The target is a zinc ABC transporter solute-binding protein from a Saprospiraceae bacterium, possibly a single domain of it: MFALFFVVSIANAQSKVIATTTITADIAQNIAGDKFEITHIVPVGGDPHLYEPVPQDAQLVAKSDLILVNGLTLEGWLTEFIDNSGTKAKVVVVTEGIKPVKSKKYNSPDPHAWMTAANGIIYARNITKALVEYAPEYKAEFEANFNKYKKQLEQLEILICKKLIKSLKNNGF

The starting design is an 83-residue minibinder: MSPYDKEIEREMRRLKKNFLREVREYFEEQGGDEDNPELKKALPVVRELFDAIFEAYRQTGHFAIYKGLFERYFSLLLDIIRS

Predicted complex (target, then binder):
């Protein structure tokens, strides 16, 4: 009975943690490691601002426990979609604590907050907090993955900046 | 390698192509041509920046951050080129 119950659960299980965008899903997967599969609603290459949810998205959200959203008005479709899905999931805005910059295109706060390493660290911190609250048995692993991710972002920005400065000098700038 | 990784690599290659085109169009719209000395200086910098970011992605897999970093530094590069 135990083994049969376990097999049936795995075969029918879907991800309990959903991200609205591939960007948020990618960060969340780095923090989650192998503990959860993070499903995303908007496909790779899709526009989260203009996305039109399909019935399969409603089914994913209705069965989820945790929904990670960008906010900053990026997902204009999100509020009505969540309300209509009937989900009991906790909704977490992963941009909490980010100071938005003004969008030149929309004359409004720019929802593309992930554009810097510092903001990427804030995304990762908010996601880590949400995952720890959701599955506290993995707290040590999520926090270790967060610290690794943060260090990689800090080192990456230094490296890219150095390479850009060198390339500018080498090409007469 | 998952299909997810293949789609991300395709998206990054598409971004490189689009940003190189944007640089060329900027100089062409300003009355220059394909032989513009400033265009010839700028294109290698754009390629080298993207190649550095793409290599970091291939080694670490942090697509969301690398896409954002490229867009930020490309905007900065355009400001430098325009000055």

The site is mostly helical. Binder helix 1 lies against target loop residues H40 and V44, while helix 2 follows the target from I160 to F173. Helix 3 and the loop before it reach target I23, D26, N30 and T116, along with the stretch from Y149 onward. All structures and binding outcomes described here are computed predictions, not measurements. Each variant mutates the running best, initially the starting design, and is ranked against it.

The first variant combines D5→Q, H62→S and E71→N. Binder D5 has no stable contact, H62 hydrogen-bonds to target N30 and Q152 and rests on Y149, and E71 grazes target M115. The variant ranks far higher and becomes the running best. S62 hydrogen-bonds to target D26, N71 settles against target M115, and Q5 stays uninvolved. Binder I8 and E11 also gain contact with target V44. The new bond to D26 may help seat helix 3, although the three mutations cannot be credited separately.

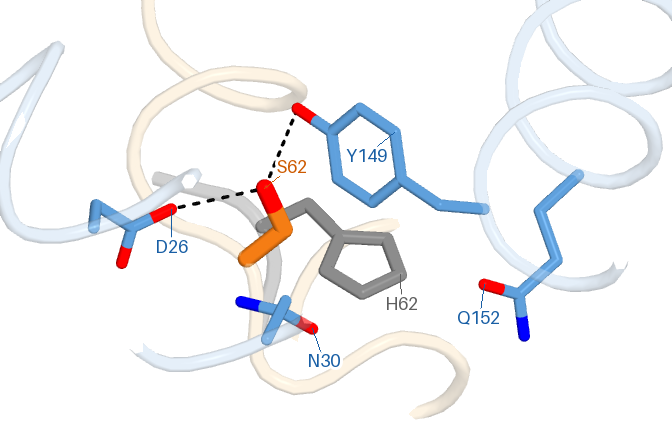
H62→S beside target D26, N30, Y149 and Q152, with the old side chain gray, the new one orange and target residues blue. Dashes in these pictures mark polar contacts in a single prediction; the text follows the consensus of the predictions, so the two can differ.

I53→V, L77→P and I80→L follow. Binder I53 rests on target I160, L77 lightly brushes target L164 and L168, and I80 lies against target L168 and F173. This combination ranks far lower. V53 and L80 keep the same partners, but binder S62 loses its bond to target D26. Proline lacks a backbone NH and may distort helix 3.

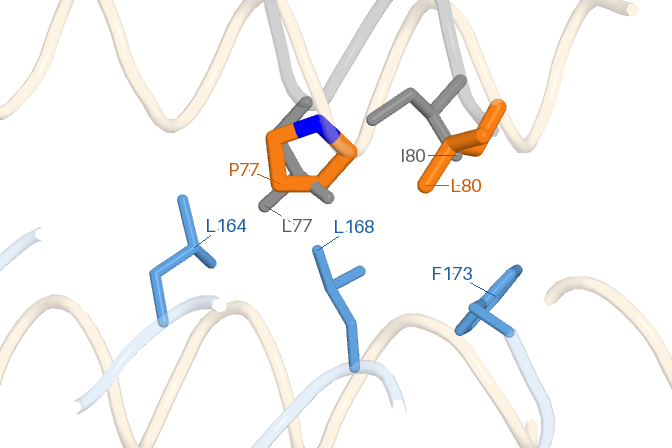
I80→L and L77→P near target L164, L168 and F173, with the old binder overlaid on the new pose.

Another variant carries I8→K, V45→Y and G61→H. Binder I8 touches target V44, V45 nestles among target S167, L168, N171 and F173, and G61 only skims target D26 and N30. It ranks much lower, and no reliable binding arrangement is predicted. Tyrosine may be too large for the space around position 45, though the other mutations could contribute.

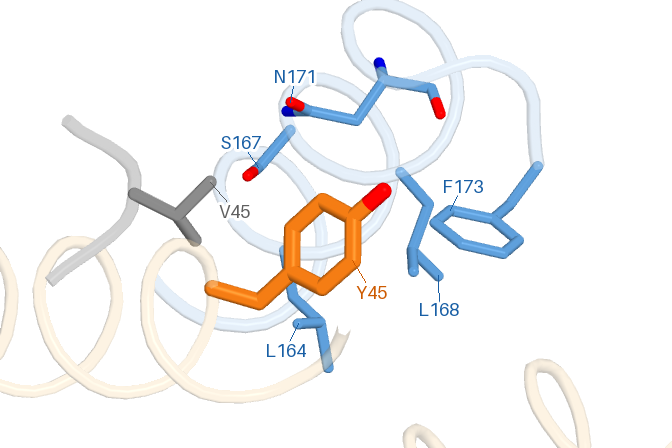
V45→Y with target L164, S167, L168, N171 and F173.

I53→Y, R72→Y and L76→W each introduce an aromatic ring. Binder I53 contacts target I160, and L76 grazes target L164. R72 forms a salt bridge with target E157 and hydrogen-bonds to the backbone of target M115. The result ranks far lower. Y53 still meets I160 and W76 leans on L164, but Y72 lies on target M115 and T116 without either polar interaction. Losing the charge pair is one plausible cost.

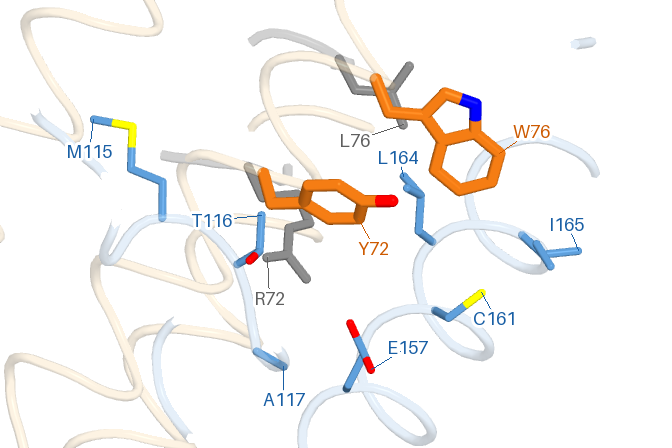
R72→Y and L76→W near target M115, T116, E157 and L164.

E11→N alone changes a helix 1 residue that rests against target V44 and G45. The variant ranks much lower. N11 scarcely reaches either residue, suggesting that the shorter, uncharged side chain supports this edge of the interface less well in this design.

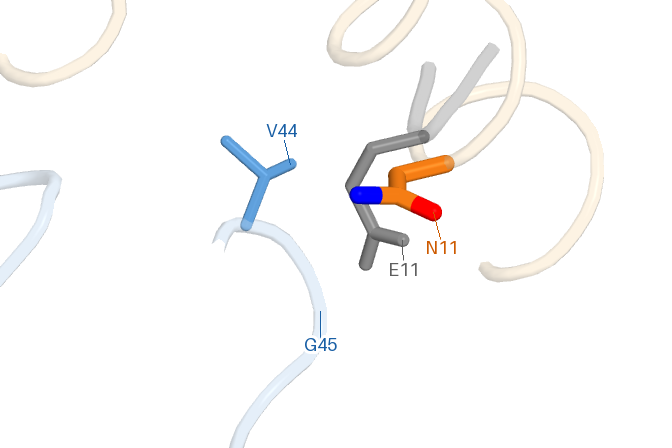
E11→N opposite target V44 and G45.

A52→Y, A64→Y and R72→N come together. Binder A52 skims target I160 and K163, A64 sits against target I23, D26 and I27, and R72 pairs with target E157. Together they rank far lower. Y52 meets K163, and Y64 extends to target W114, G120 and L153, adding hydrogen bonds to the target backbone. N72 gives up the salt bridge. That loss, or the strain of fitting a ring at position 64, may outweigh the added contacts.

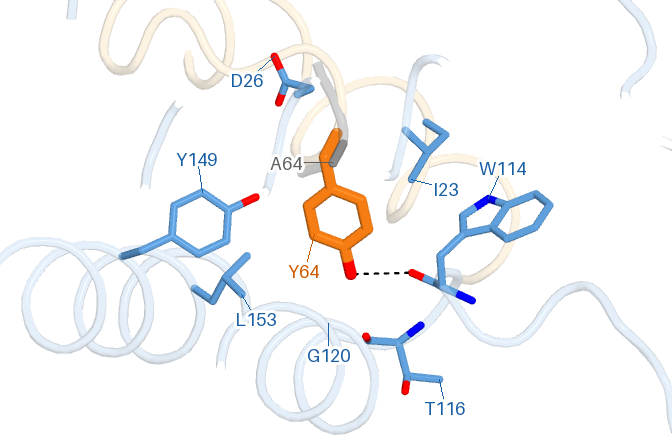
A64→Y among target I23, D26, W114, T116, G120 and L153.

A64→G removes only the methyl group facing target I23, D26 and I27. This design ranks far lower. G64 retains the backbone hydrogen bond to D26 but loses the packing, and binder F63 and K67 both lose contact with target I23. Alanine probably fills a small hydrophobic space, and it also favors a helix more than glycine does.

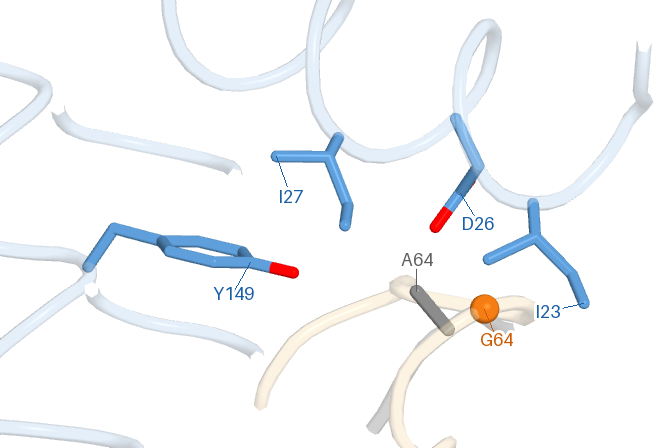
A64→G beside target I23, D26, I27 and Y149.

The next mutations are E11→R, A42→S and I65→W. Binder E11 contacts target V44 and G45, A42 brushes target F173, and I65 lies against target Y149 and L156. The variant ranks much lower. W65 hydrogen-bonds to Y149 and reaches target A117 and L153, while S42 remains marginal. R11 hardly engages the target loop, and binder I8 loses V44. Looser helix 1 contact may matter, as may the bulk of tryptophan.

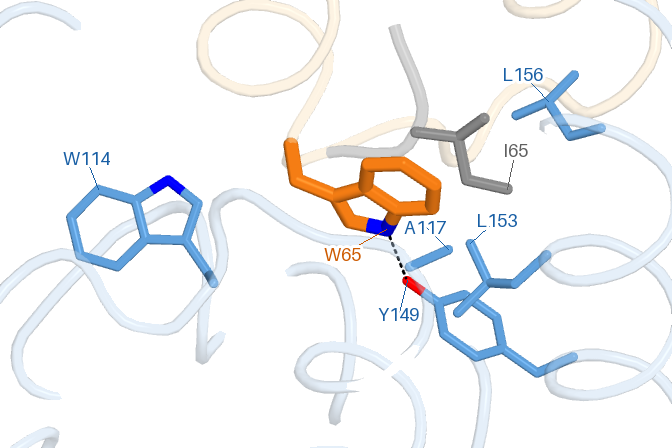
I65→W near target A117, Y149, L153 and L156, with the old binder overlaid on the new pose.

S62→K replaces the loop serine that hydrogen-bonds to target D26. With this single change, the design ranks far lower. K62 bonds instead to target N30 and Q152 and touches Y149, much as the original histidine did. Binder I8, A56 and T60 lose contacts as well. A short side chain directed at D26 appears to seat the binder better than a longer one directed at N30 and Q152.

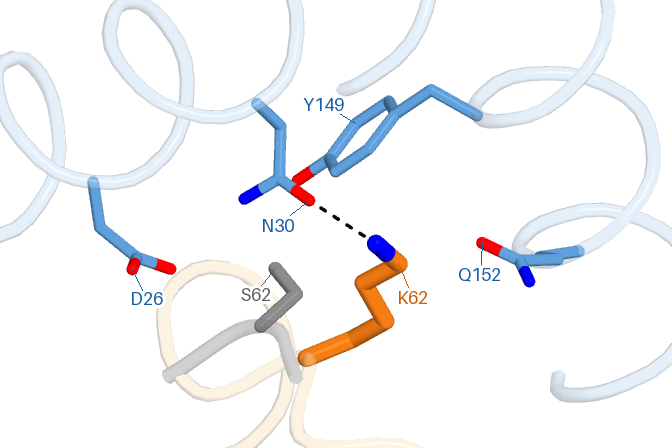
S62→K with target D26, N30, Y149 and Q152.

L69→K, R72→K and Y73→R alter one face of helix 3. Binder L69 touches target I160, R72 pairs with target E157, and Y73 covers target I160, C161 and L164 while bonding to the E157 backbone. This set ranks far lower and yields no dependable placement on the target. Putting charged side chains against a largely hydrophobic patch is a likely cause.

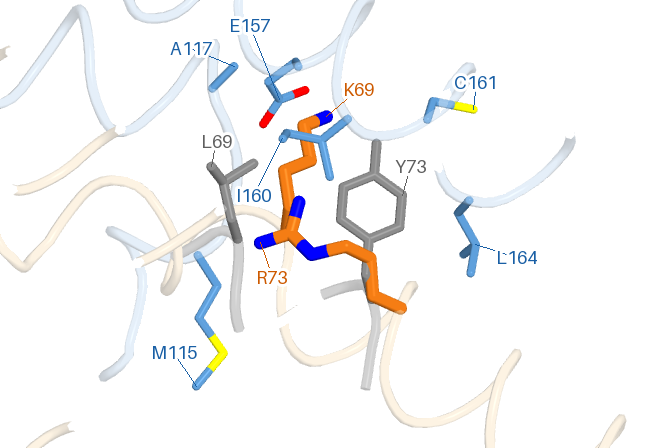
Y73→R and L69→K near target E157, I160, C161 and L164, with the variant overlaid on the earlier design's pose.

A further variant makes E7→D, V45→R and Y73→W. Binder E7 rests on target V44, V45 on the patch around target L168 and F173, and Y73 on target I160, C161 and L164. It ranks much lower, with a position too uncertain for contacts to be assigned. As with tyrosine earlier, a large residue at position 45 may not fit, but neither variant isolates that effect.

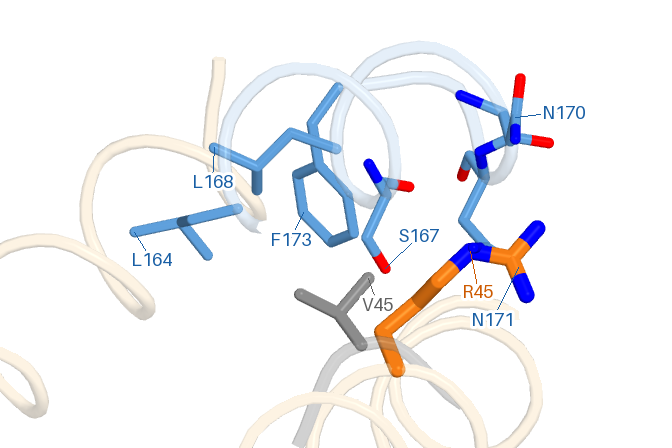
V45→R near target S167, L168, N171 and F173, with the variant overlaid on the earlier design's pose.

P44→Q, E48→D and A56→V all fall in helix 2. Binder P44 touches target N171, E48 hydrogen-bonds to target S167, and A56 meets target L156. The combination ranks far lower. Each new residue keeps its partner, and V56 adds target I160, but binder K41 loses its hold on target G172 and F173. The helix may shift slightly; contacts at the mutated positions do not explain the drop.

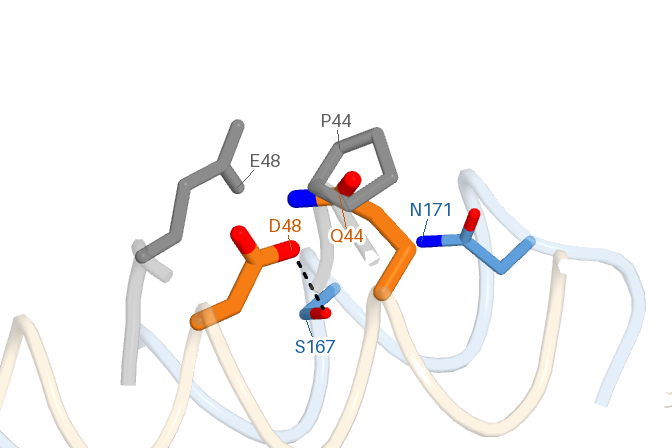
E48→D and P44→Q beside target S167 and N171.

F63→S exchanges a ring that lies on target T22 and I23 for a small polar group. The variant ranks much lower. S63 keeps the backbone bond to target D26 and adds a side-chain bond, but binder S62 loses its own bond there, and I8 and E11 lose target V44. The new hydrogen bond apparently does not repay the lost contacts.

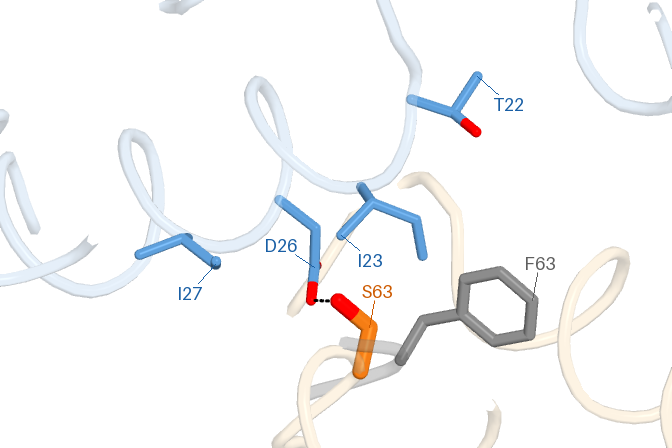
F63→S with target T22, I23, D26 and I27.

G61→K changes a loop residue that only skims target D26 and N30. It ranks higher and is carried forward in the running best. K61 is just as peripheral, but binder K67 now meets target W114, and Y73 gains a hydrogen bond to target E157. The benefit may be indirect, through loop shape or attraction to the nearby acidic D26, since the lysine's own contacts do not account for it.

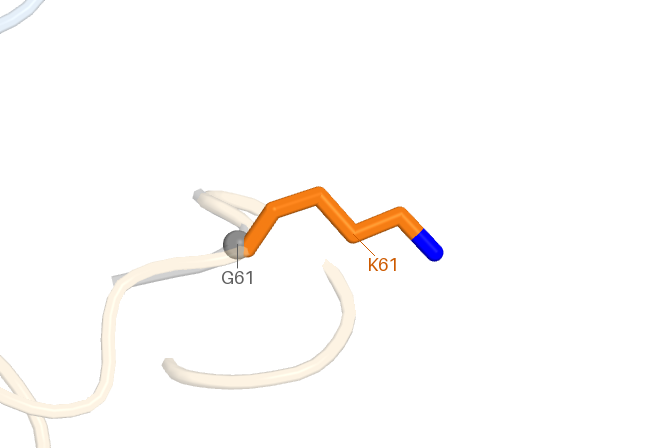
G61→K, with no target residue close enough to be drawn.

K41→R modifies a residue that touches target N171, G172 and F173 and hydrogen-bonds to the G172 backbone. The ranking is essentially unchanged, and K41 stays. R41 preserves the bond and the contacts with N171 and F173, so either long, basic side chain seems to serve.

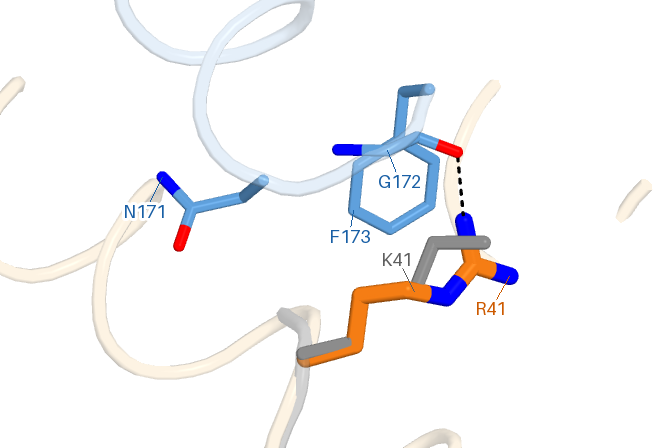
K41→R beside target N171, G172 and F173.

Y4→F, F63→E and Y73→N replace three aromatic residues. Binder Y4 bonds to target D26 and touches H40 and V44, and F63 lies on target T22 and I23. Y73 bonds to target E157 while covering I160, C161 and L164. The variant ranks lower. F4 loses D26 and H40, E63 bonds to T22 but leaves I23, and N73 keeps only I160 and L164. The missing tyrosine hydrogen bonds plausibly contribute.

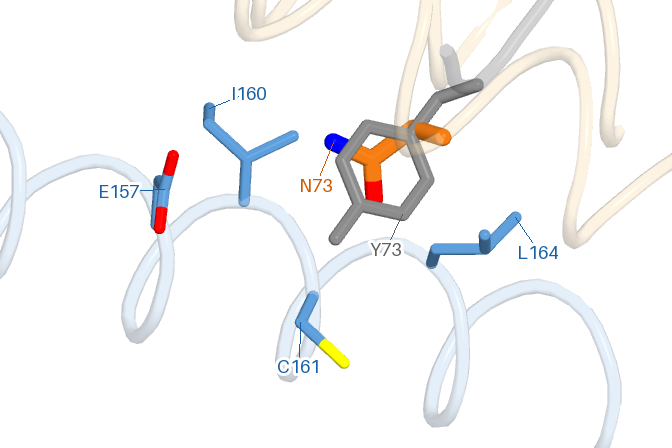
Y73→N with target E157, I160, C161 and L164.

E48→D, now alone, shortens the side chain that hydrogen-bonds to target S167. This variant ranks about level with the running best and is not kept. D48 still bonds to S167 and also rests against it. The earlier drop with this mutation therefore more likely reflects P44→Q, A56→V or the combination.

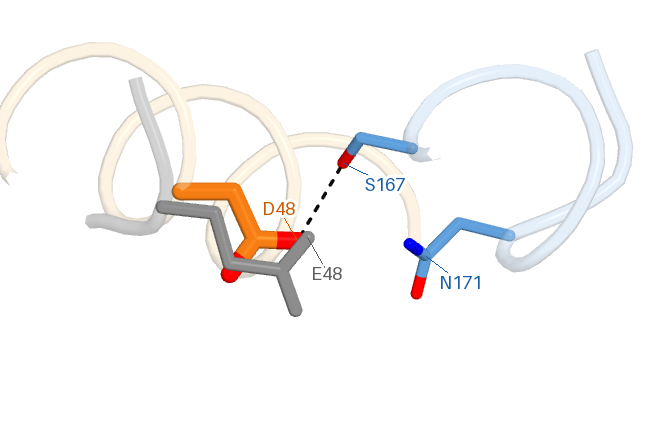
E48→D near target S167 and N171.

E11→N, F63→E and G68→I are combined. Binder E11 contacts target V44 and G45, F63 covers target T22 and I23, and G68 grazes target W114 and M115. The variant ranks about the same, so the running best stands. N11 retains only a faint touch on G45, E63 bonds to T22, and I68 fits against target M115, T116, A117 and L153. Because E11→N alone was costly in the earlier design, the new hydrophobic packing may offset losses, although G68→I is not tested separately.

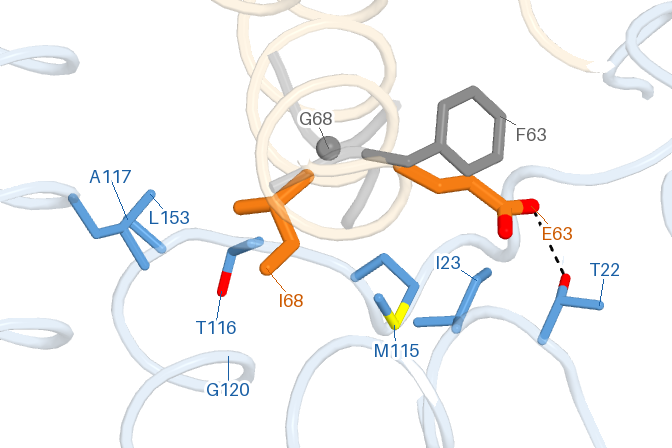
F63→E and G68→I near target T22, I23, M115, T116, A117 and L153.

The best design overall carries D5→Q, G61→K, H62→S and E71→N, ranks far higher than the start, and has a confidently predicted interface: MSPYQKEIEREMRRLKKNFLREVREYFEEQGGDEDNPELKKALPVVRELFDAIFEAYRQTKSFAIYKGLFNRYFSLLLDIIRS

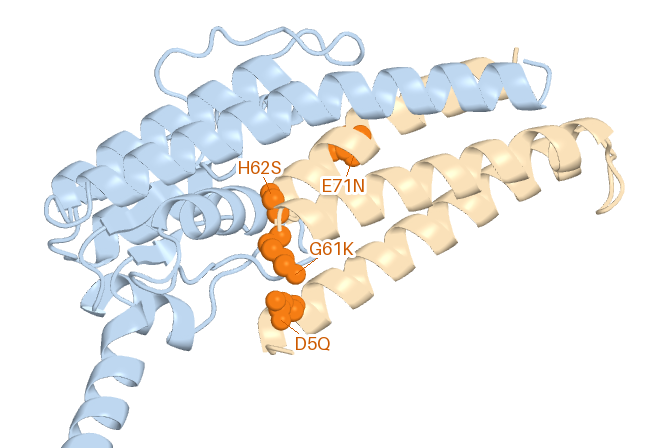
The whole final complex, with the target pale blue, the binder pale orange and side chains that differ from the start as orange spheres.

The predictions favor a binder that fits closely around target I23 and D26. That means a short hydrogen-bonding serine at binder position 62, alanine at 64, and phenylalanine over serine at 63, with lysine preferred to glycine at 61. Along target L156 to F173, the favored design presents hydrophobic side chains, including binder V45, L49, I53, A56, L69 and I80. Beside them, binder R72 supplies a salt bridge to target E157, and Y73 combines aromatic packing with hydrogen bonds, though the evidence for these positions comes from combined mutations or contacts alone.

At the edges, the predictions accept lysine or arginine at binder position 41 and either acidic residue at 48, and they favor keeping Y4, I8 and E11 against target V44. They argue against lysine at 62, glycine at 64, and asparagine at 11 on its own. More tentatively, they disfavor bulky residues at 45, positive charges at 69 and 73, loss of the salt bridge at 72, and proline within helix 3.